# A nanobody against a putative isochorismatase hydrolase

A glycine sits in the middle of this site. Having no side chain, it leaves its loop open to a close, backbone-to-backbone approach. It belongs to our target, a putative isochorismatase hydrolase from Chlamydiia, and the binder is a nanobody. All structures here are models, and every effect on binding is a computed estimate that no experiment has tested.

Target sequence: MTRFAIDRNKSGLIVVDVQEKLYPKIDRYEELFQSLYKVICGCRVLGLPIVVSEQYPKGLGETLSQLIQLVGEEAIKLTKTTFSALGDEECRQQLLSLPVEQWVVVGIEAHVCVLQTARDLIQEGKEVVVINDAVGSRSIYDFSSAIAECRDMGARVSSTETLLFELLRDSKAPEFKEISKLVQCAQCSC

Starting nanobody: EVQLQASGGGFVQPGGSLRLSCAASGYTLKFPGRGWFRQAPGKEREFVSAIRLSGSEYTYYADSVKGRFTISRDNSKNTVYLQMNSLRAEDTATYYCAPTWGGGPYYSESFENYWGQGTQVTVSS

Here is the predicted structure of the unmutated complex.
Amino acid sequence: MTRFAIDRNKSGLIVVDVQEKLYPKIDRYEELFQSLYKVICGCRVLGLPIVVSEQYPKGLGETLSQLIQLVGEEAIKLTKTTFSALGDEECRQQLLSLPVEQWVVVGIEAHVCVLQTARDLIQEGKEVVVINDAVGSRSIYDFSSAIAECRDMGARVSSTETLLFELLRDSKAPEFKEISKLVQCAQCSC
Amino acid sequence: EVQLQASGGGFVQPGGSLRLSCAASGYTLKFPGRGWFRQAPGKEREFVSAIRLSGSEYTYYADSVKGRFTISRDNSKNTVYLQMNSLRAEDTATYYCAPTWGGGPYYSESFENYWGQGTQVTVSS
């Protein structure tokens, strides 16, 4: 049973495998991009550490250039051939070395790399939030199954706007105006 | 190994000013912020101020120092400054520089591996 609130001082964002050759095949990829933009930008504004993973980038390309611009220079980039980001021992050690207790998980594909990464993080004792409008799959059936399985495994399933306001907590926070403007963006772009 | 060096402390009379510096050596920017904490003998360590290192330049201050202290950064020198004006006896403490997380003044915590020895500030008549 998942009964935790996400806390900006314990949490980090992992962006799973949002790569050039995979992305155009994802169902509703235009709407997915808007959610990814908002989550990444919002987590930057709120000061969360950001990790980006890439599956075999020589074959699948790099993370979308518009999103790389958003994550910033301090973001940790992981390269792997395993589906779970924790399946590669070097990636696992880098993830576990961060003082992150709560992981926000976004990216593709929901039923493969996202699901397996979420499972492994939970097995490592981490609290996990999967952002349902910021993950995607080629098929809605695989997507729907993955979301249900994430909940059954003990992850929270939340949404972009819910996440950002939960992290912010208070409209008196210095970042309130920037977050409020971000969530109201109808067509976000670099 | 990442190290943060705090410097600029000293002895000053009430109402005086000091400027503290926090320089990083070997630091790759892995945390979104940097800030100052202080500890007086027999008291708990308390948050003083923090600043975002990238993106929008957010600054955070404890209520006890707001209006008197100003935090700033020079990213080209990988250095954060704390300008302390109108100093009071209760500002006497060892000041520590540490990376900060989450950007909020109430939730920043330093990790032992990044803390240096700090710099002493003594405010006395």

Numbering runs sequentially along each chain rather than by an antibody scheme. The glycine is the target's G47, and the binder meets it with P32 in CDR1, R52 in CDR2 and G102 in CDR3. Next door, the binder's W101 lies against the target's N9, P49 and P99, while its Y58 and Y60 hydrogen-bond to the target's E178 and E175.

Every swap is made in the binder. Each trial builds on the current lead, the best design so far, and is judged against it.

## Trial 1

In CDR1, F31 rests on the target's P99, while G104 in CDR3 has no lasting contact. What happens to binding when the binder carries F31→Y/G104→K?

Binding probably deteriorates, so the starting design remains the current lead. The variant cannot be placed reliably on the target, which leaves no contacts to interpret. A lysine may crowd or stiffen a loop that had glycine, but the two swaps cannot be separated here.

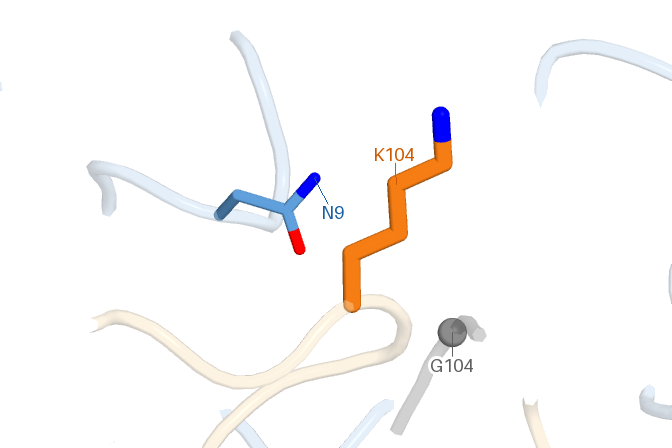
G104→K beside the target's N9, with the old side chain in gray, the new one in orange and target residues in blue. Each close-up shows one of several predicted models, with close polar atoms joined by dashes; only those that persist from model to model count as bonds in the text.

## Trial 2

In CDR3, G103 only grazes the target's R8 and L46, and P105 makes no steady contact. Is G103→N/P105→V expected to increase affinity?

Yes, an increase is expected, and both swaps are carried forward. N103 lies against the target's R8 and hydrogen-bonds to its N9 through both backbone and side chain. V105 brushes N9, and the binder's W101 loses touch with the target's V100. Asparagines can both donate and accept hydrogen bonds, so their pairing is a plausible gain, although removing the proline may also help.

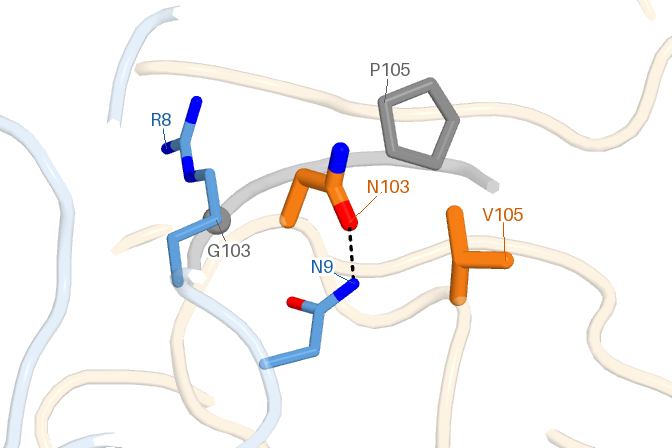
G103→N/P105→V with the target's R8 and N9.

## Trial 3

The binder's F31 still lies on the target's P99. Does F31→Y alone favour or disfavour binding?

It is predicted to do neither, and the current lead keeps F31. Tyrosine covers P99 as phenylalanine does, so the added hydroxyl appears to bring nothing. This turns suspicion in trial 1 toward G104→K, though the background there is different.

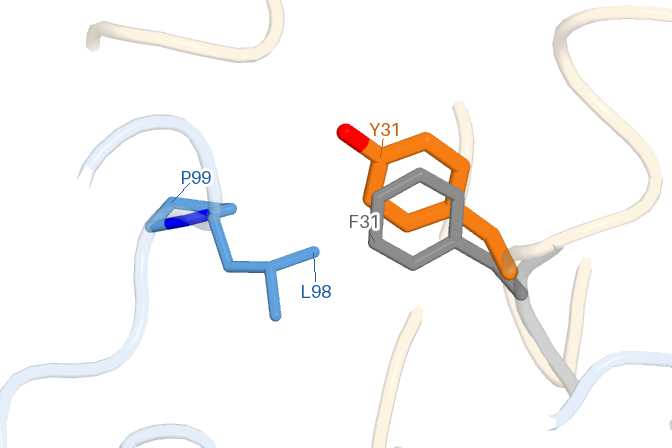
F31→Y with the target's L98 and P99.

## Trial 4

In CDR2, R52 hydrogen-bonds to the backbone of the target's R44 and V45, close to the like charge of its R8. In CDR3, G102 shares a backbone hydrogen bond with the target's G47. How would you characterise the effect of R52→K/G102→R?

It is unfavourable: modelled binding suffers, and the pair is dropped. K52 touches V45 but loses the backbone bonds. R102 keeps the G47 bond and reaches the backbone of the target's R8, N9, S11 and P99, yet the binder's N103 and Y106 lose their hold on N9. The new contacts may come at the expense of better ones, and lysine may be a poor substitute for arginine's forked hydrogen-bonding tip.

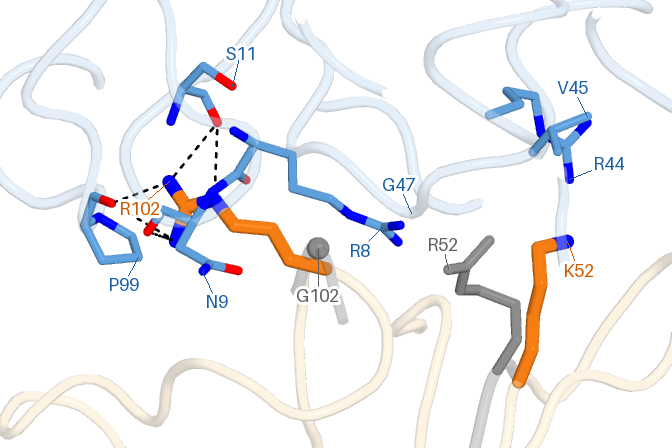
R52→K/G102→R with target residues including R8, N9, R44, V45 and G47.

## Trial 5

Further along CDR3, V105 brushes the target's N9, while Y106 lies on its N9 and K10 and hydrogen-bonds to its E101. Does V105→S/Y106→R leave binding intact?

Yes, and it is predicted to improve it, so this becomes the current lead. S105 hydrogen-bonds to N9. R106 still lies along N9 and K10 but now forms a salt bridge with E101, while the binder's N103 slips off the target's R8. Both new side chains seem suited to this polar patch, and either could supply the gain.

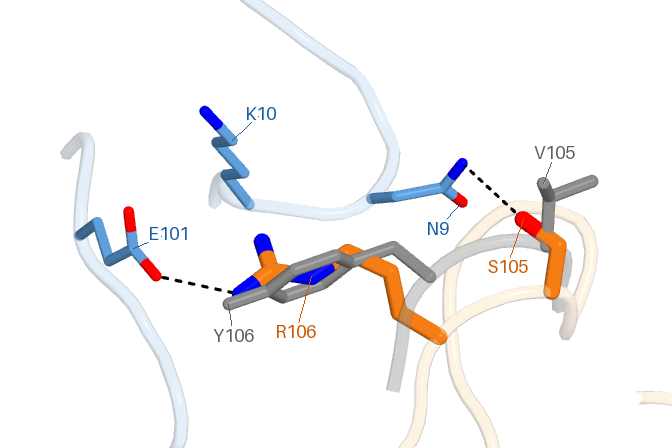
V105→S/Y106→R with the target's N9, K10 and E101.

## Trial 6

The binder's R106 now spans the target's N9 and K10 to pair with its E101. What becomes of binding with R106→L?

It probably weakens, and R106 stays. Leucine gives up all those contacts and merely grazes the target's P99. The binder's W101 gains the target's L98, but its Y58 leaves V45 and its F111 leaves P99. Since this swap stands alone, the loss traces to position 106, which seems to need reach and a polar tip.

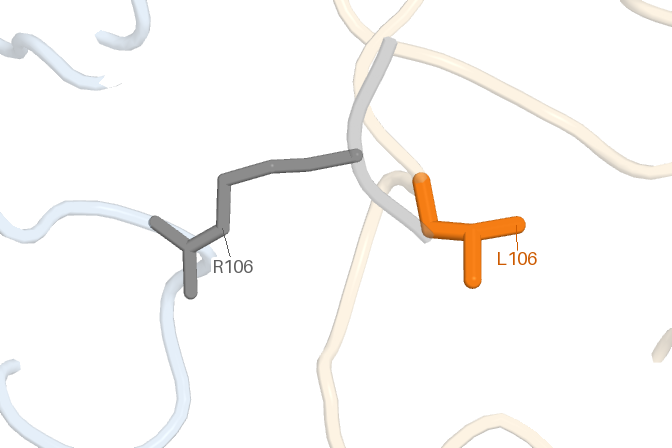
R106→L, with the old binder laid onto the new pose and no target residue near enough to draw.

## Trial 7

The binder's P32 sits against the target's G47, and its G102 bonds to that residue's backbone. Should we expect P32→N/G102→Q to raise affinity?

No; a large decrease is expected, and the current lead stands. N32 touches the target's E74 instead of G47. Q102 keeps the G47 bond and reaches the target's R8, N9 and S11, but the binder's Y60 loses a bond to R8, and its N103 and R106 each lose a contact with N9. As in trial 4, a side chain at 102 accompanies a looser hold on N9, which suggests crowding. Losing the rigid proline may also cost something.

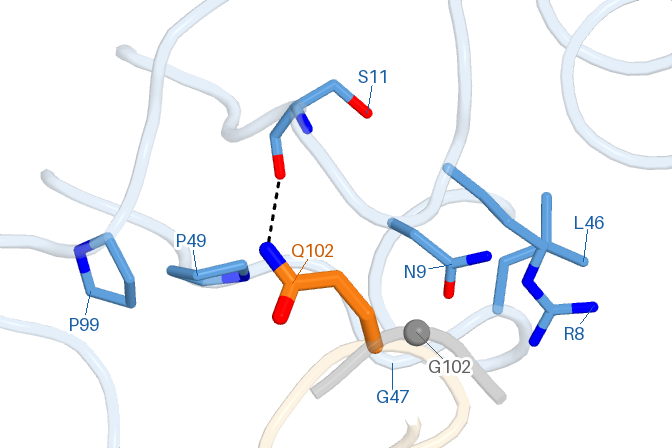
G102→Q with target residues including R8, N9, S11 and G47.

## Trial 8

P32 covers the target's G47, while Y58 in CDR2 rests on the target's V45, P174 and E175 and hydrogen-bonds to its E178. Does P32→L/Y58→K work for or against binding?

It is predicted to work strongly against it, and neither swap is kept. No dependable pose emerges. Lysine might seem a natural partner for two glutamates, but it lacks the flat ring that covers V45 and P174. Leucine may also fit poorly where the compact proline sits.

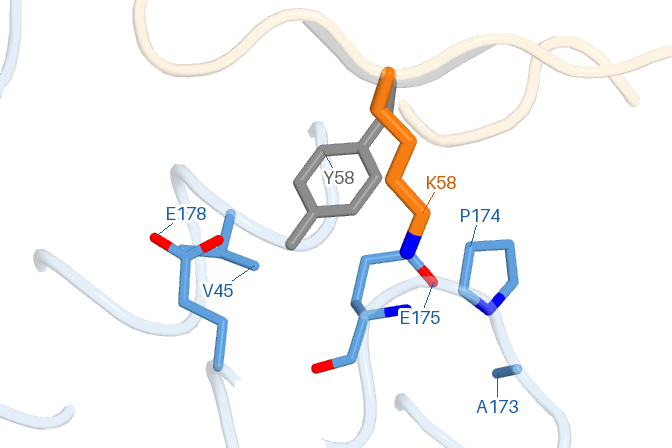
Y58→K, with the variant laid onto the earlier design's pose near the target's V45, P174, E175 and E178.

## Trial 9

The binder's Y58 keeps its place by the target's V45, P174, E175 and E178, and G102 keeps its bond to the target's G47. How would you describe the effect of Y58→E/G102→E?

It is very unfavourable: computed binding suffers greatly, and the current lead is unchanged. The complex is again too uncertain to read. E58 would bring negative charge toward two glutamates, and E102 could crowd the G47 loop. With either charge at 58 faring badly, the missing ring is a possible common cause, though both variants carry a second swap.

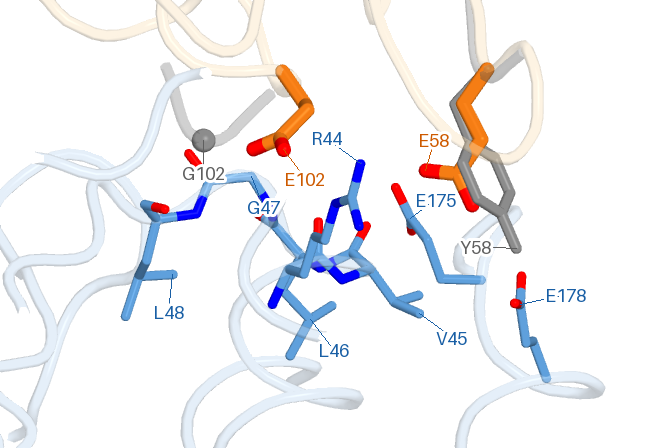
Y58→E/G102→E, with the variant laid onto the earlier design's pose near the target's V45, G47, E175 and E178.

## Trial 10

The binder's N103 and S105 both hydrogen-bond to the target's N9. Does binding survive N103→G/S105→R intact?

No, the pair is predicted to impair it and is set aside. G103 retains only the backbone bond, and R105 hardly reaches N9. The binder's S108 and S110 pick up contacts with the target's P99 and S97, apparently without compensating. Short polar side chains seem to serve N9 better than this pairing.

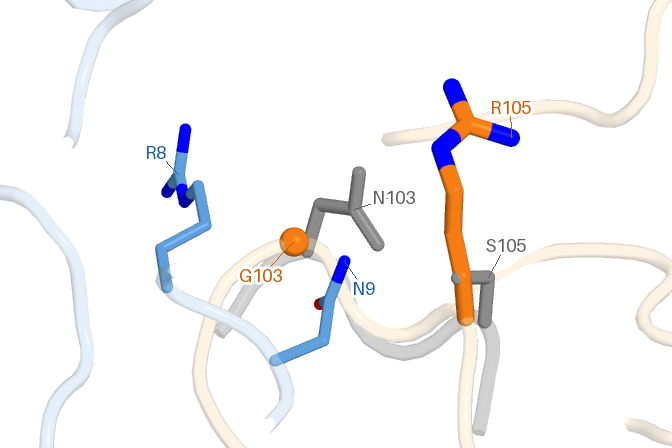
N103→G/S105→R with the target's R8 and N9.

## Trial 11

Over in CDR1, K30 leans on I76 in a strand of the target. What happens to binding with K30→G?

It probably improves, and G30 joins the current lead. The I76 contact goes, but the glycine forms a backbone-to-backbone hydrogen bond with the target's E74, and the binder's L29 settles against E74 too. This swap acts alone, and the likely explanation is that a smaller, more flexible residue lets CDR1 approach more closely.

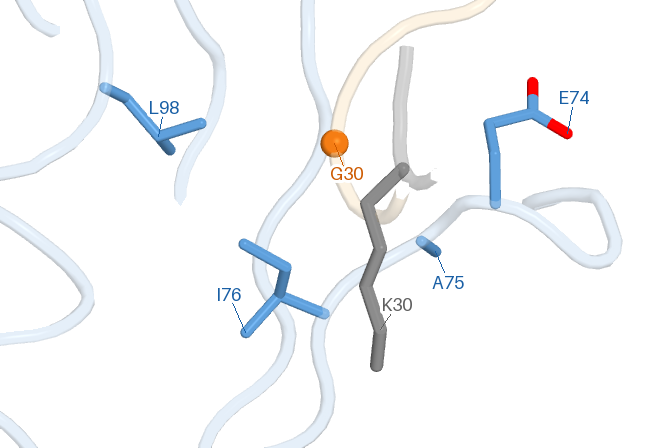
K30→G with the target's E74, A75, I76 and L98.

## Trial 12

The binder's G30 bonds to the backbone of the target's E74. Its R106 touches the target's N9, bonds to that residue's backbone and pairs with E101. Is G30→R/R106→Y likely to increase affinity?

No; a decrease is expected, so the current lead holds. R30 rests on the target's I76, as lysine does, without the E74 bond. Y106 lies on N9 and K10 but offers E101 a hydrogen bond in place of a salt bridge, and the binder's Y58 leaves the target's V45. Each swap undoes a feature of an earlier gain, so both may contribute.

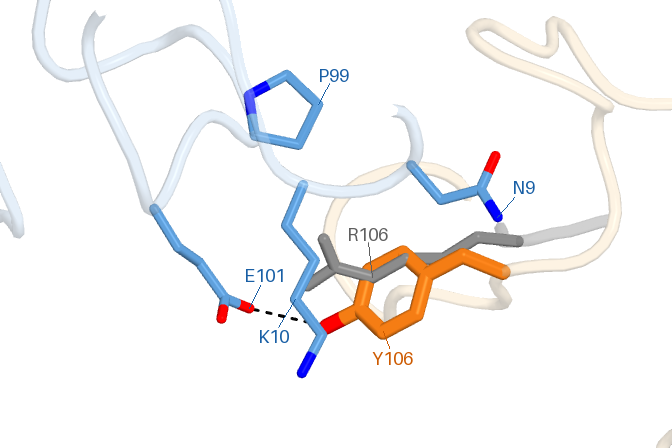
R106→Y with the target's N9, K10, P99 and E101.

## Trial 13

In CDR2, S56 hydrogen-bonds to the target's E178, and in CDR3, F111 rests on the target's P99. Does S56→K/F111→M favour or disfavour binding?

It is predicted to favour binding, and both swaps enter the current lead. Yet K56 only skims E178, and M111 has no lasting target contact, so the contacts do not explain the gain. Longer-range attraction between lysine and the nearby glutamates is possible, but neither swap is tested alone.

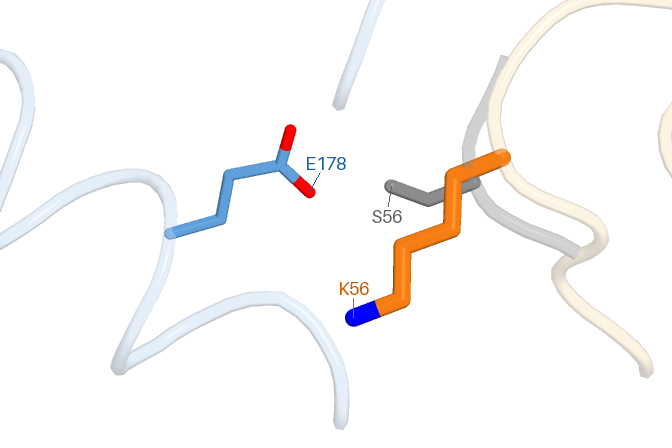
S56→K with the target's E178.

## Trial 14

The binder's G30 holds the backbone of the target's E74, and its N103 bonds to the target's N9 through backbone and side chain. How would you characterise G30→A/N103→K?

It is strongly unfavourable: predicted binding falls a long way, and the pair is discarded. A30 keeps the E74 bond and touches the target's I76, but the binder's L29 comes off E74. K103 keeps only its backbone bond to N9 and lies against the target's positively charged R8. The binder's R106 loses its bond to N9's backbone, while M111 gains the target's P99. Charge repulsion and a weaker hold on N9 are plausible causes, though alanine may share the blame.

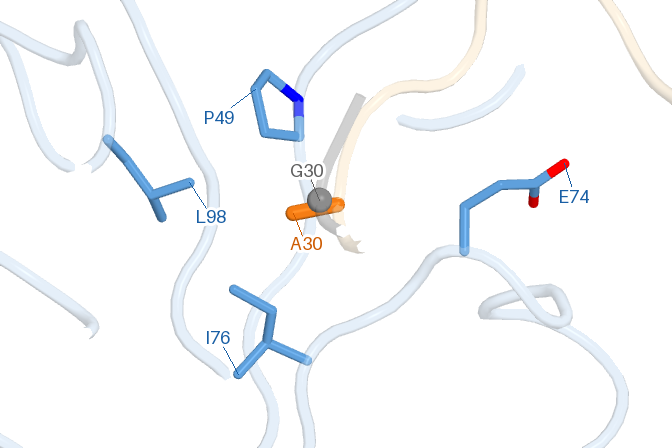
G30→A with the target's P49, E74, I76 and L98.

## Trial 15

In CDR3, G102 bonds to the backbone of the target's G47, and G104 just brushes its N9. Does G102→L/G104→D leave binding intact?

No, it is predicted to impair binding severely, and the current lead stays. The variant finds no trustworthy position on the target. Positive, neutral polar, negative and hydrophobic replacements at 102 have now all appeared in poorer designs. Each has a companion swap, but the pattern suggests that this loop needs glycine's small size or flexibility.

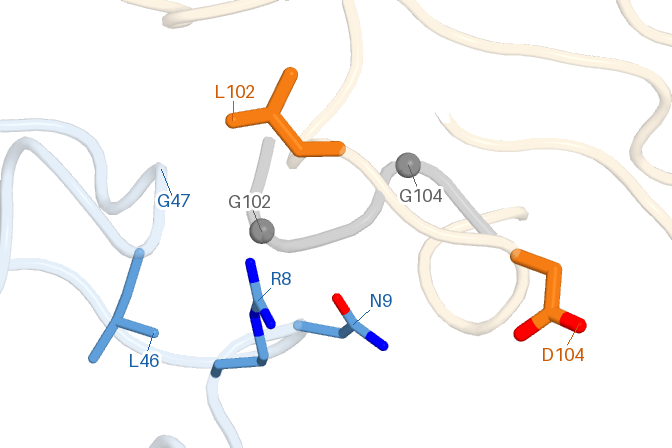
G102→L/G104→D, with the variant laid onto the earlier design's pose near the target's R8, N9, L46 and G47.

## The best design and what this target wants

The best design comes from trial 13 and differs from the start by K30→G/S56→K/G103→N/P105→S/Y106→R/F111→M. It is predicted to bind far better than the starting nanobody, with a confidently modelled interface.

Final nanobody: EVQLQASGGGFVQPGGSLRLSCAASGYTLGFPGRGWFRQAPGKEREFVSAIRLSGKEYTYYADSVKGRFTISRDNSKNTVYLQMNSLRAEDTATYYCAPTWGNGSRYSESMENYWGQGTQVTVSS

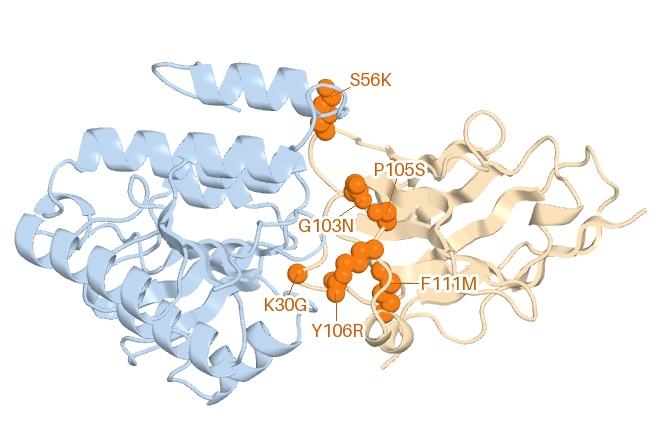
The whole final complex, with the target in pale blue, the binder in pale orange and side chains that differ from the start as orange spheres.

The predictions favour a CDR3 that fits closely against the target's N9 and G47. That means W101 across the target's N9, P49 and P99, glycine at 102, asparagine at 103 to bond with N9, and arginine at 106 to reach the target's E101. Glycine at 104 and serine at 105 accompany these, on weaker evidence.

In CDR1, they favour glycine at 30 against the backbone of the target's E74, either phenylalanine or tyrosine at 31 over its P99, and proline at 32 on its G47. Around CDR2, they favour R52 bonding to the backbone of the target's R44 and V45, and the binder's Y58 and Y60 facing the target's E175 and E178. K56 and M111 are favoured only as a pair.

The modelled results argue against side chains at 102 and 104, long ones at 30, lysine at 103, leucine at 106 and charges in place of the ring at 58. Apart from those on 30 and 106, these warnings rest on paired swaps. Across the trials, the predictions favour a close backbone fit and well-placed polar partners over simply adding contacts.